# Reading a nanobody's interface with a Bacteroidales ATPase

Our target is an ATPase from a Bacteroidales bacterium, possibly just one domain of it: MRNFKKTFNINAEPSDIYSALTNPYTIELWSGYPAIMPSKAGEEFNMWDGDICGKIIDLVPDKKVVQEWYFGDRELESLVTITITGNGGITAVTVEHTNIPVEDYTNIAEGWNEYYMGAIKRFYNPNF

Our starting binder is a 124-residue nanobody: EVQLVESGGGLVQPGGSLRLSCAASGRTDGINWMGWYRQAPGKGRELVAGINIGRGSTGYADSVKGRFTISRDNAKNTLYLQMNSLRPEDTAVYYCAFIESGIFRPREERKGYWGQGTLVTVSS

The predicted pose of the binder on its target:
Amino acid sequence: MRNFKKTFNINAEPSDIYSALTNPYTIELWSGYPAIMPSKAGEEFNMWDGDICGKIIDLVPDKKVVQEWYFGDRELESLVTITITGNGGITAVTVEHTNIPVEDYTNIAEGWNEYYMGAIKRFYNPNF
Amino acid sequence: EVQLVESGGGLVQPGGSLRLSCAASGRTDGINWMGWYRQAPGKGRELVAGINIGRGSTGYADSVKGRFTISRDNAKNTLYLQMNSLRPEDTAVYYCAFIESGIFRPREERKGYWGQGTLVTVSS
Repeated sequence: MRNFKKTFNINAEPSDIYSALTNPYTIELWSGYPAIMPSKAGEEFNMWDGDICGKIIDLVPDKKVVQEWYFGDRELESLVTITITGNGGITAVTVEHTNIPVEDYTNIAEGWNEYYMGAIKRFYNPNF
Repeated sequence: EVQLVESGGGLVQPGGSLRLSCAASGRTDGINWMGWYRQAPGKGRELVAGINIGRGSTGYADSVKGRFTISRDNAKNTLYLQMNSLRPEDTAVYYCAFIESGIFRPREERKGYWGQGTLVTVSS
């Protein structure tokens, strides 16, 4: 198992970042895929036609999203904590993702950089 | 190769119920995701409900939560959508899809199988 932790600096307000993580319409715009993303802890989500799925653990509006991501038989809980810290137009978004299976790590880390947070960054700063 | 056939669509009054079926023929060994999608005239296709294979997890769009139930029968290789308390805004062509894992591939390049669709009309 491996852990991933990285801070992304995105030129958007905290509420815009929170919407990109939690609003299915916004998720479809930046990801290119329709999503199931409930607004309540304890409910399950699905993104990228099931490639990324799991359960919502905690939601703090404009500040934090906590999810469990499902891998294999789910004997080991893989937690994602996304913390949003804004100050004057640039928002620091810290991703901490624990217990990623070793065989999935490279794809998951690339996913965070290019297809998740990278995509959100491009969405709010097109044609940069 | 997988072929999908939807059935169960039709005309129903508001408040009524329908059960959609999606029967698969062929090998489904690589399928990670089974989902129901819908498209109303002049609108984009939206995900209604889905099942992640092997984990048994399910999810529902907010617009159908509490009214629709997705299920599967592994022995028959069939996906179902039970639709209760139907509303006029549920009127759409409903598609089932069986989709292989793609790990962030562009959606048009994902290996997946789609049915031809079944029309659901909710009208008084």

The site centers on the target's acidic stretch Trp48, Asp49, Gly50 and Asp51, flanked by Tyr33, a strand bearing Glu44, and a helical surface around Tyr115. All three nanobody CDR loops reach it, as does some framework. Numbering runs sequentially along each chain, without an antibody scheme.

Every structure here is predicted, and every verdict on binding is computed from those structures rather than measured. Mutations are always in the binder, and each mutant is compared with the incumbent, the best design so far.

## 1. I103V and R105D

In CDR3, Ile103 rests against target Asn107 and hydrogen-bonds through its backbone to Asp51, while Arg105's backbone bonds to target Tyr33. The mutant is a far poorer predicted binder, with no reliable pose. Adding negative charge near an acidic site may be costly, though the shorter valine could contribute.

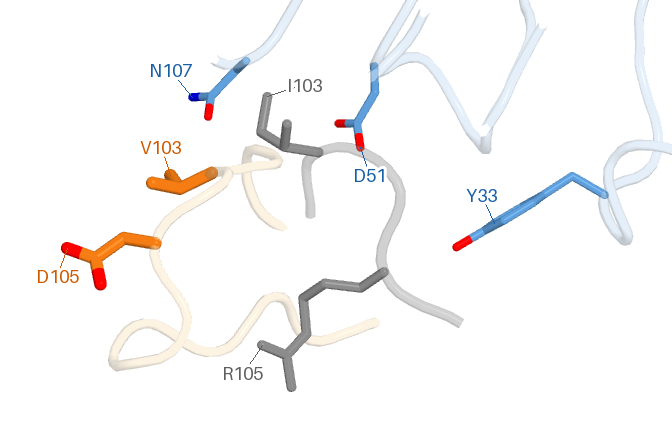
I103V and R105D overlaid on the earlier pose near target Tyr33, Asp51 and Asn107, with old side chains gray, new ones orange and target residues blue. Here and below, any dashes link polar atoms that lie close in one sampled model; the text counts only contacts that most of the models share.

## 2. G59E, I99L and F104P

Gly59 in CDR2 grazes target Ile36, Glu44 and Asn46. In CDR3, Ile99 meets target Asp49, and Phe104 nestles among target Trp48, Ile52, Gly111 and Tyr115. Predicted binding is much weaker, and the placement is uncertain. Proline removes a ring from a hydrophobic pocket, and Glu59 might repel target Glu44.

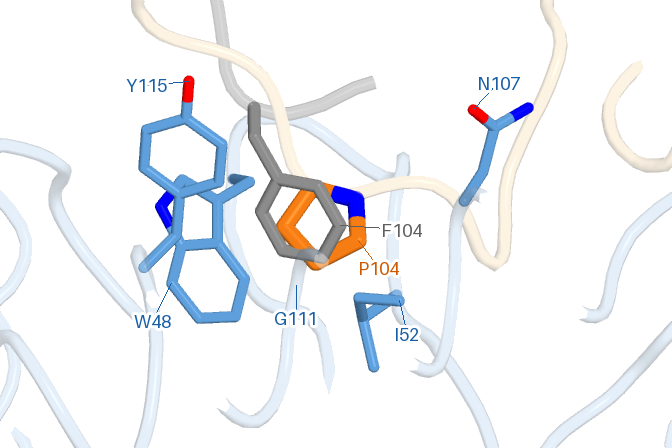
F104P beside target Trp48, Ile52, Gly111 and Tyr115.

## 3. I103L, F104M and R107L

Ile103 touches target Asn107, and Phe104 occupies the pocket. Further along CDR3, Arg107 lies against target Tyr33 and Pro34 and forms a salt bridge with Asp49. This mutant badly underperforms in silico, yielding no trustworthy complex. Leucine cannot make that bridge, and flexible methionine may replace a flat ring poorly.

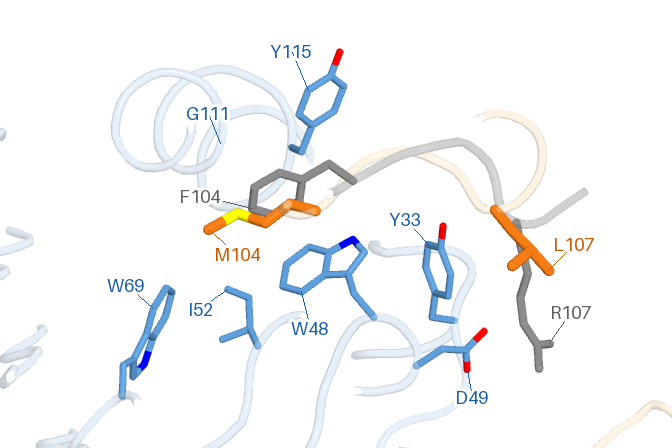
F104M and R107L with target Tyr33, Trp48, Asp49 and Ile52.

## 4. S101E, F104M and R107L

The same mutations of the pocket phenylalanine and bridging arginine now accompany one at CDR3's Ser101, which hydrogen-bonds to target Asp51. The set is predicted to diminish binding sharply, and no dependable pose emerges. Glutamate facing aspartate is a plausible additional liability.

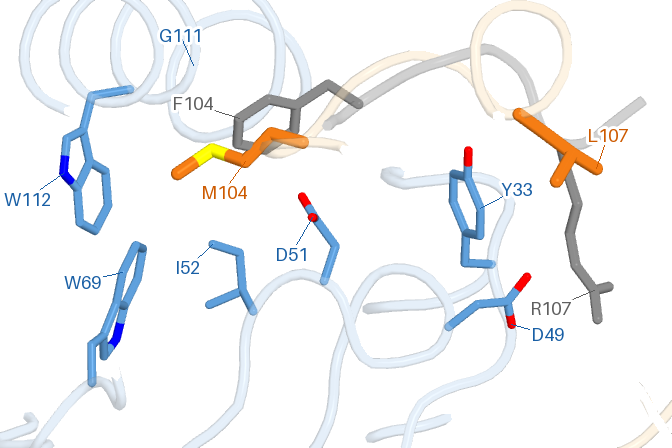
F104M and R107L near target Tyr33, Asp49, Asp51 and Trp69.

## 5. N32G, N52T and R55I

Asn32 in CDR1 and Asn52 in CDR2 hydrogen-bond to the target's Gly50 backbone. Asn52 and Arg55 touch target Cys53, and Arg55 also lies along target Tyr70, bonding to its backbone. Predicted binding is far weaker, without a credible pose. Removing these polar side chains together may leave the loops poorly anchored.

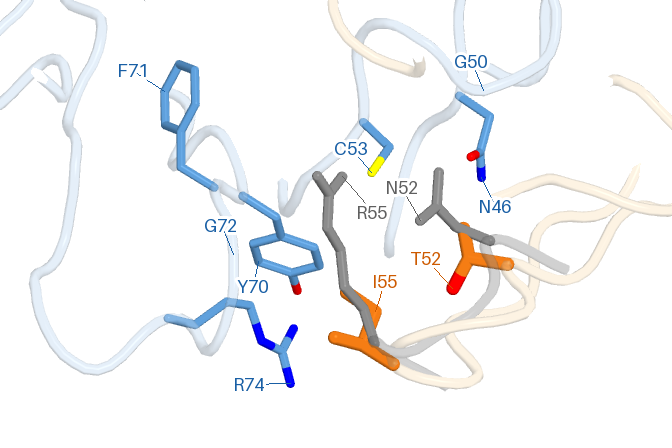
R55I and N52T overlaid on the earlier pose, near target Gly50, Cys53 and Tyr70.

## 6. M34A, I53V and R107L

Met34 in CDR1 and Ile53 in CDR2 have no consistent target contact, whereas Arg107 pairs with target Asp49. The result is a much poorer predicted binder that cannot be placed confidently. R107L is a recurring suspect, but shrinking Met34 could also disturb the nanobody's core.

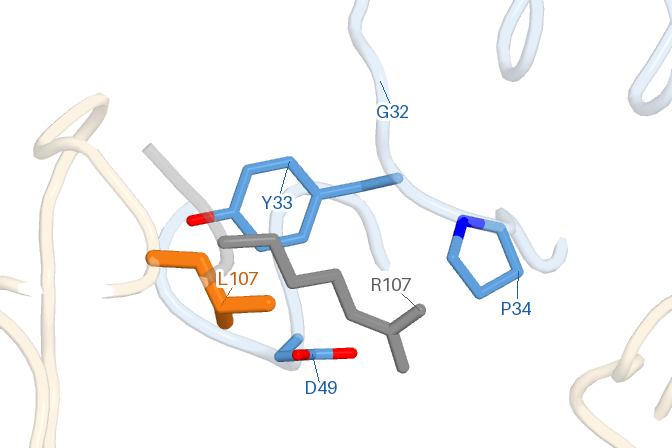
R107L overlaid on the earlier pose, beside target Tyr33, Pro34 and Asp49.

## 7. I99L, F104M and P106L

Within CDR3, Ile99 touches target Asp49, Phe104 fills the pocket, and Pro106 brushes target Tyr33. In silico, the mutant underperforms heavily and its pose is unresolved. Arg107 is intact this time, which strengthens the suspicion against F104M without isolating it.

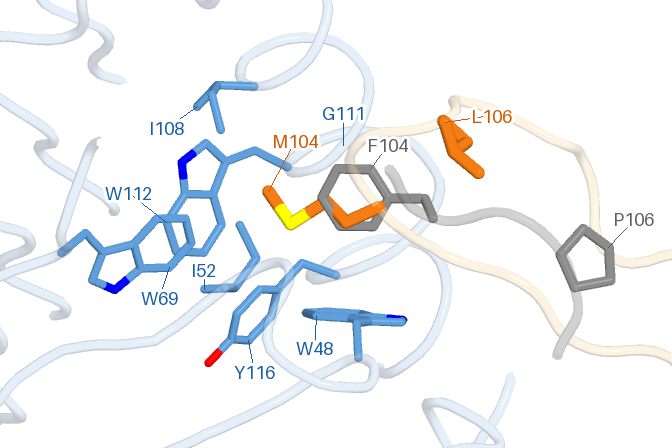
F104M and P106L with target Trp48, Ile52, Trp69 and Trp112.

## 8. N32Y, N52M and I103L

Both asparagines bond to target Gly50, and Ile103 leans on target Asn107. These mutations are predicted to diminish binding greatly, again leaving no convincing complex. Tyrosine may crowd the site, or leucine may alter CDR3's shape, but without a pose these remain guesses.

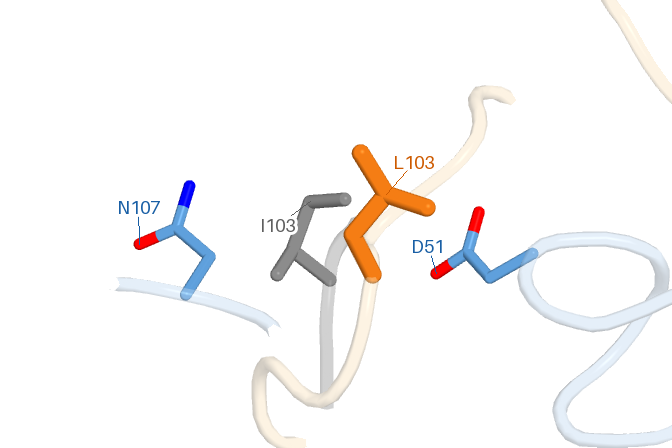
I103L overlaid on the earlier pose, next to target Asp51 and Asn107.

## 9. I53V and R105Q

Ile53 has no regular partner on the target, and Arg105 bonds to target Tyr33 through its backbone. The mutant is a far better predicted binder and becomes the incumbent, with both mutations carried forward.

Neither position changes its contacts. Elsewhere, binder Arg55 trades contact with target Cys53 and its bond to Tyr70 for a Glu68 salt bridge and a bond to Arg74's backbone. Binder Arg110 gains a bond to target Asp49's backbone, while binder Ser57 leaves Tyr70. An indirect adjustment of the loops seems likely, though neither mutation can claim it alone.

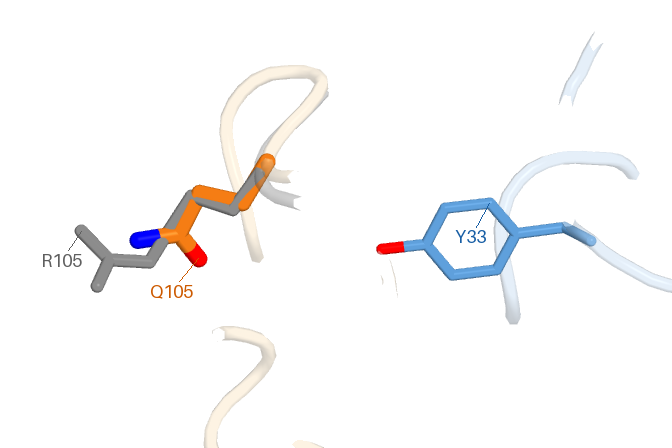
R105Q beside target Tyr33.

## 10. N52I, G59L and P106I

Asn52 touches target Cys53, while Gly59 and Pro106 only skim target Ile36 and Tyr33, respectively. Predicted binding is stronger, and all three mutations enter the incumbent.

Binder Ile52 reaches target Tyr70 as well as Cys53. Leu59 spreads across target Ile36, Glu44, Phe45 and Asn46. Ile106 meets target Trp48, Asp51 and Tyr115, and its backbone, now able to donate a hydrogen bond, engages Asp51. Binder Ser57 gains a bond to target Glu44. Better hydrophobic filling probably outweighs the losses, which include Arg55's salt bridge and Asn32's bond to target Gly50.

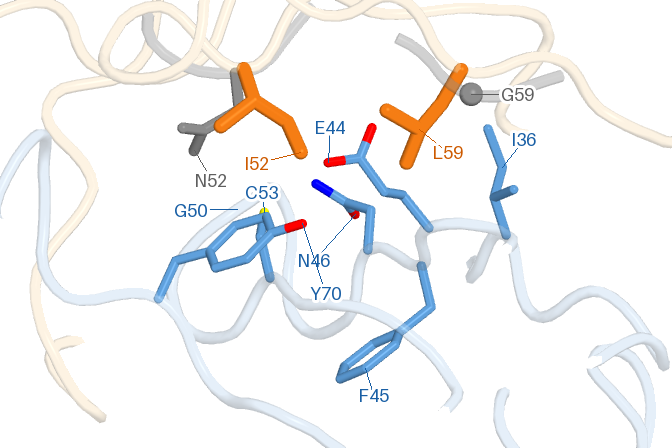
N52I and G59L with target Ile36, Glu44, Phe45, Asn46, Cys53 and Tyr70.

## 11. G54R and G102Y

Gly54 in CDR2 lightly contacts target Gly72 and Asp73, and Gly102 in CDR3 bonds through its backbone to target Asp51. This pair is predicted to diminish binding severely.

Yet Arg54 forms salt bridges with target Glu68 and Glu75, and Tyr102 reaches target Ile52, Trp69, Tyr70, Phe71 and Ile108. In the framework, binder Tyr37 loses its bond to target Asp49. The contacts do not readily explain so large a drop; perhaps these loops need glycine's flexibility.

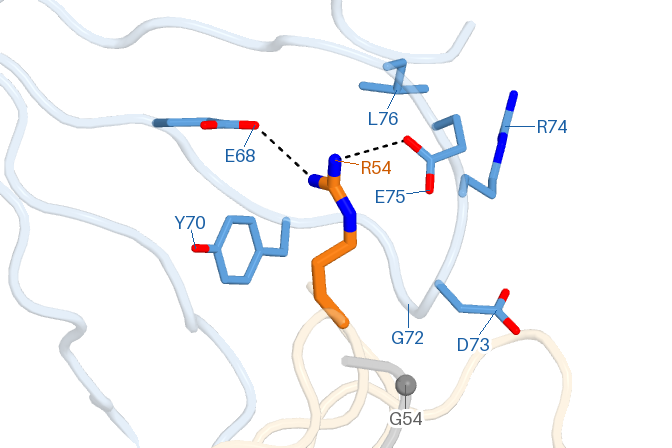
G54R among target Glu68, Tyr70, Gly72, Asp73 and Glu75.

## 12. W33G, R55H and G102H

Trp33 in CDR1 covers target Asn46, Asp49 and Gly50. Arg55 lies on target Tyr70 and bonds to the Gly72 and Arg74 backbones, while Gly102 holds target Asp51. The mutant underperforms by a wide margin in silico.

The nanobody adopts a different pose, with His55 at target Tyr25 and Glu28, and His102 near target Tyr115 and Arg122. Losing the broad tryptophan ring may help dislodge it.

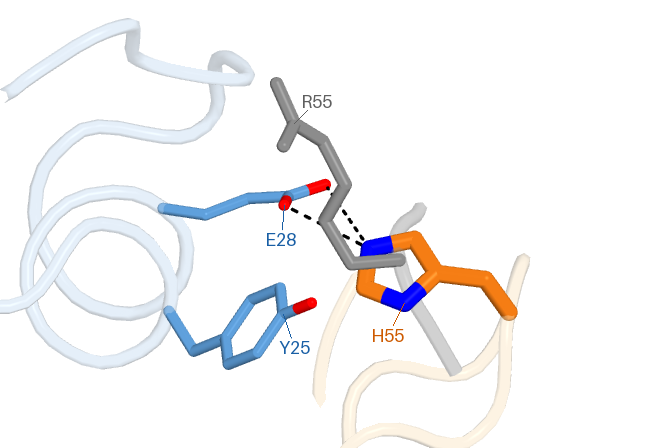
R55H near target Tyr25 and Glu28, with the old binder overlaid on the new pose.

## 13. R55L, S57H and G102P

Arg55 bonds to the target's loop around Gly72, Ser57 to target Glu44, and Gly102 to target Asp51. Predicted binding comes out much weaker.

His57 keeps the Glu44 bond, but Leu55 retains none of arginine's hydrogen bonds. Pro102, lacking a backbone NH, hardly reaches Asp51. Binder Phe104 also loses target Tyr115, and Ile106 its Asp51 bond, suggesting a disturbance along CDR3.

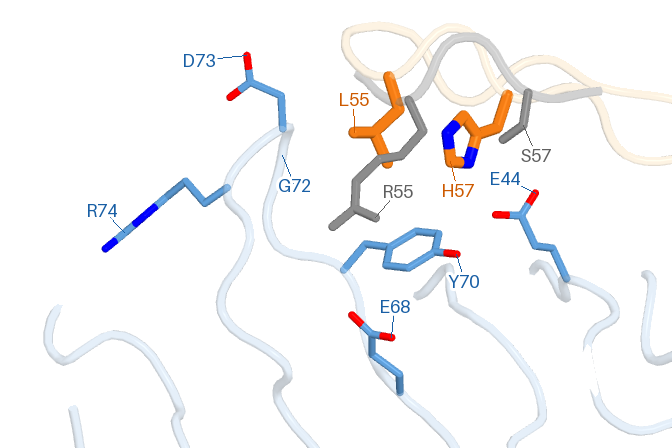
R55L and S57H with target Glu44, Tyr70, Gly72, Asp73 and Arg74.

## 14. W33N and R107Q

Trp33 covers target Asn46, Asp49 and Gly50. In this incumbent, Arg107 pairs with target Glu110 and hydrogen-bonds to target Tyr115. We get a far poorer predicted binder with no reliable placement. Both a broad ring and a charge disappear, and either loss could be responsible.

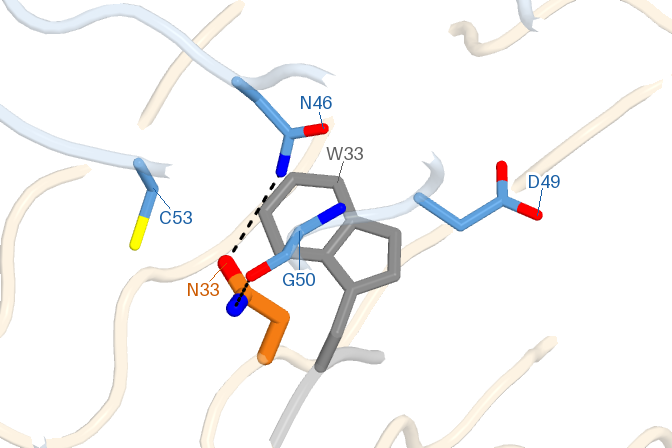
W33N beside target Asn46, Asp49, Gly50 and Cys53.

## 15. Q105R and G112S

Gln105's backbone now bonds to target Asp51, while Gly112, late in CDR3, has no lasting target contact. The mutant outperforms the incumbent in silico and replaces it, keeping both mutations.

The restored Arg105 makes the same backbone bond, Ser112 stays off the interface, and binder Arg107 loses its bond to target Tyr115. These contacts do not explain the gain. Positive charge may suit the acidic site, or serine may steady the loop, and the earlier gain with glutamine argues against any simple charge rule.

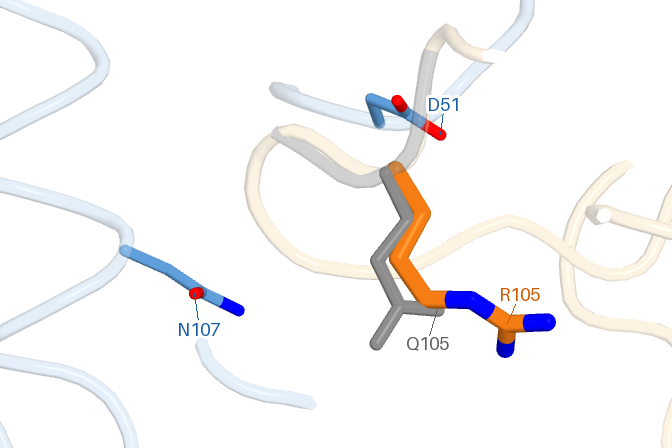
Q105R near target Asp51 and Asn107.

## 16. G102L, F104Y and R105A

Gly102 and Arg105 bond to target Asp51 through their backbones. Phe104's pocket now also includes target Trp69, Asn107 and Ile108. Predicted binding is weaker.

Both backbone bonds survive, and Tyr104 keeps the pocket contacts except Asn107. Burying a hydroxyl or adding bulk at binder position 102 may carry a cost, though the contacts change too little to say.

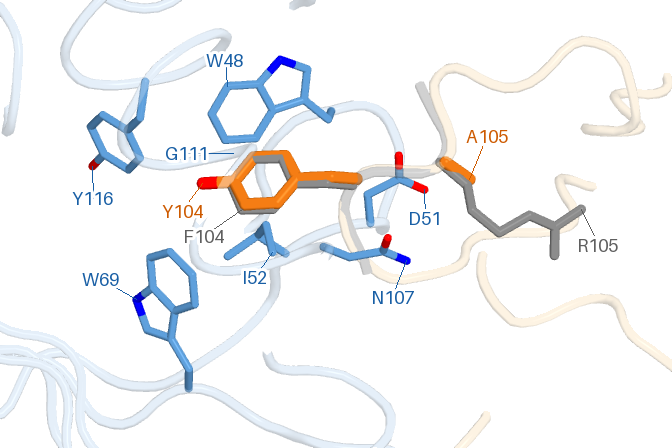
F104Y and R105A with target Trp48, Asp51, Ile52, Trp69 and Asn107.

## 17. S57K, L59F and R110K

Ser57 bonds to target Glu44, and Leu59 spans target Ile36 and Glu44 through Asn46. CDR3's Arg110 bridges target Asp49 and Asp51 and bonds to Trp48's backbone. This mutant is a poorer predicted binder.

Lys57 gains a salt bridge to Glu44, but Phe59 exchanges Ile36 for Cys53, and Lys110 loses Asp49. Binder Ile52 leaves target Tyr70, and binder Asp62 approaches the like-charged target Glu43. Arginine's forked tip probably spans the aspartates better than lysine can.

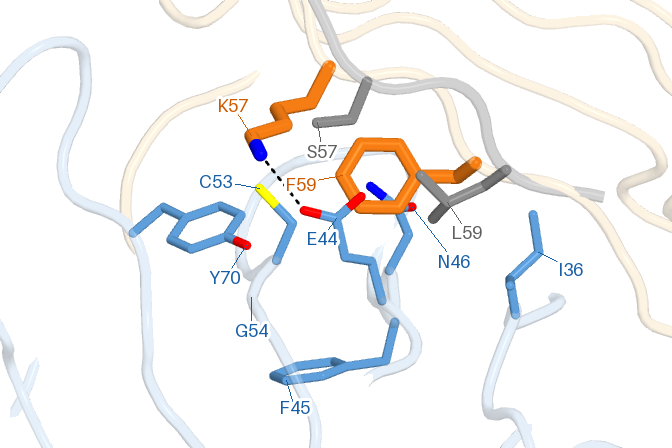
L59F and S57K with target Ile36, Glu44, Phe45, Asn46 and Cys53.

## What this target wants

The best design overall is mutant 15: EVQLVESGGGLVQPGGSLRLSCAASGRTDGINWMGWYRQAPGKGRELVAGIIVGRGSTLYADSVKGRFTISRDNAKNTLYLQMNSLRPEDTAVYYCAFIESGIFRIREERKSYWGQGTLVTVSS

It carries N52I, I53V, G59L, P106I and G112S. Its modelled interface is confident, and it is a far better predicted binder than the starting nanobody.

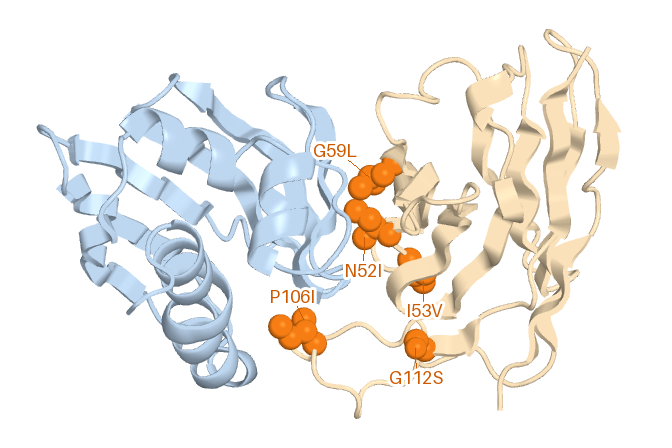
The final complex, with the target pale blue, the binder pale orange and side chains differing from the start as orange spheres.

Since mutations always came in groups, preferences at single positions are inferences. The predictions favor a CDR3 that offers backbone hydrogen bonds to target Asp51 from positions 102, 105 and 106, with Arg110 bridging target Asp49 and Asp51. Beside that polar center they favor hydrophobic side chains: Phe104 in the pocket formed by target Trp48, Ile52, Trp69 and Tyr115, flanked by Ile103 and Ile106.

Outside CDR3, they favor Trp33 over target Gly50, aliphatic residues at binder positions 52 and 59, Arg55 against the target's Tyr70 region, and Ser57 bonding to target Glu44. Framework Tyr37, Leu47 and Lys65 add support through hydrogen bonding, nonpolar contact and a salt bridge, respectively.

The predictions disfavor mutants that add acidic side chains near this acidic surface, or that replace binder Trp33, Arg55, Gly102, Phe104 or Arg107, even though Arg107 is not among the final design's main contacts. Above all, avoid judging a mutation by its new contacts alone, because extra salt bridges and packing can accompany weaker predicted binding.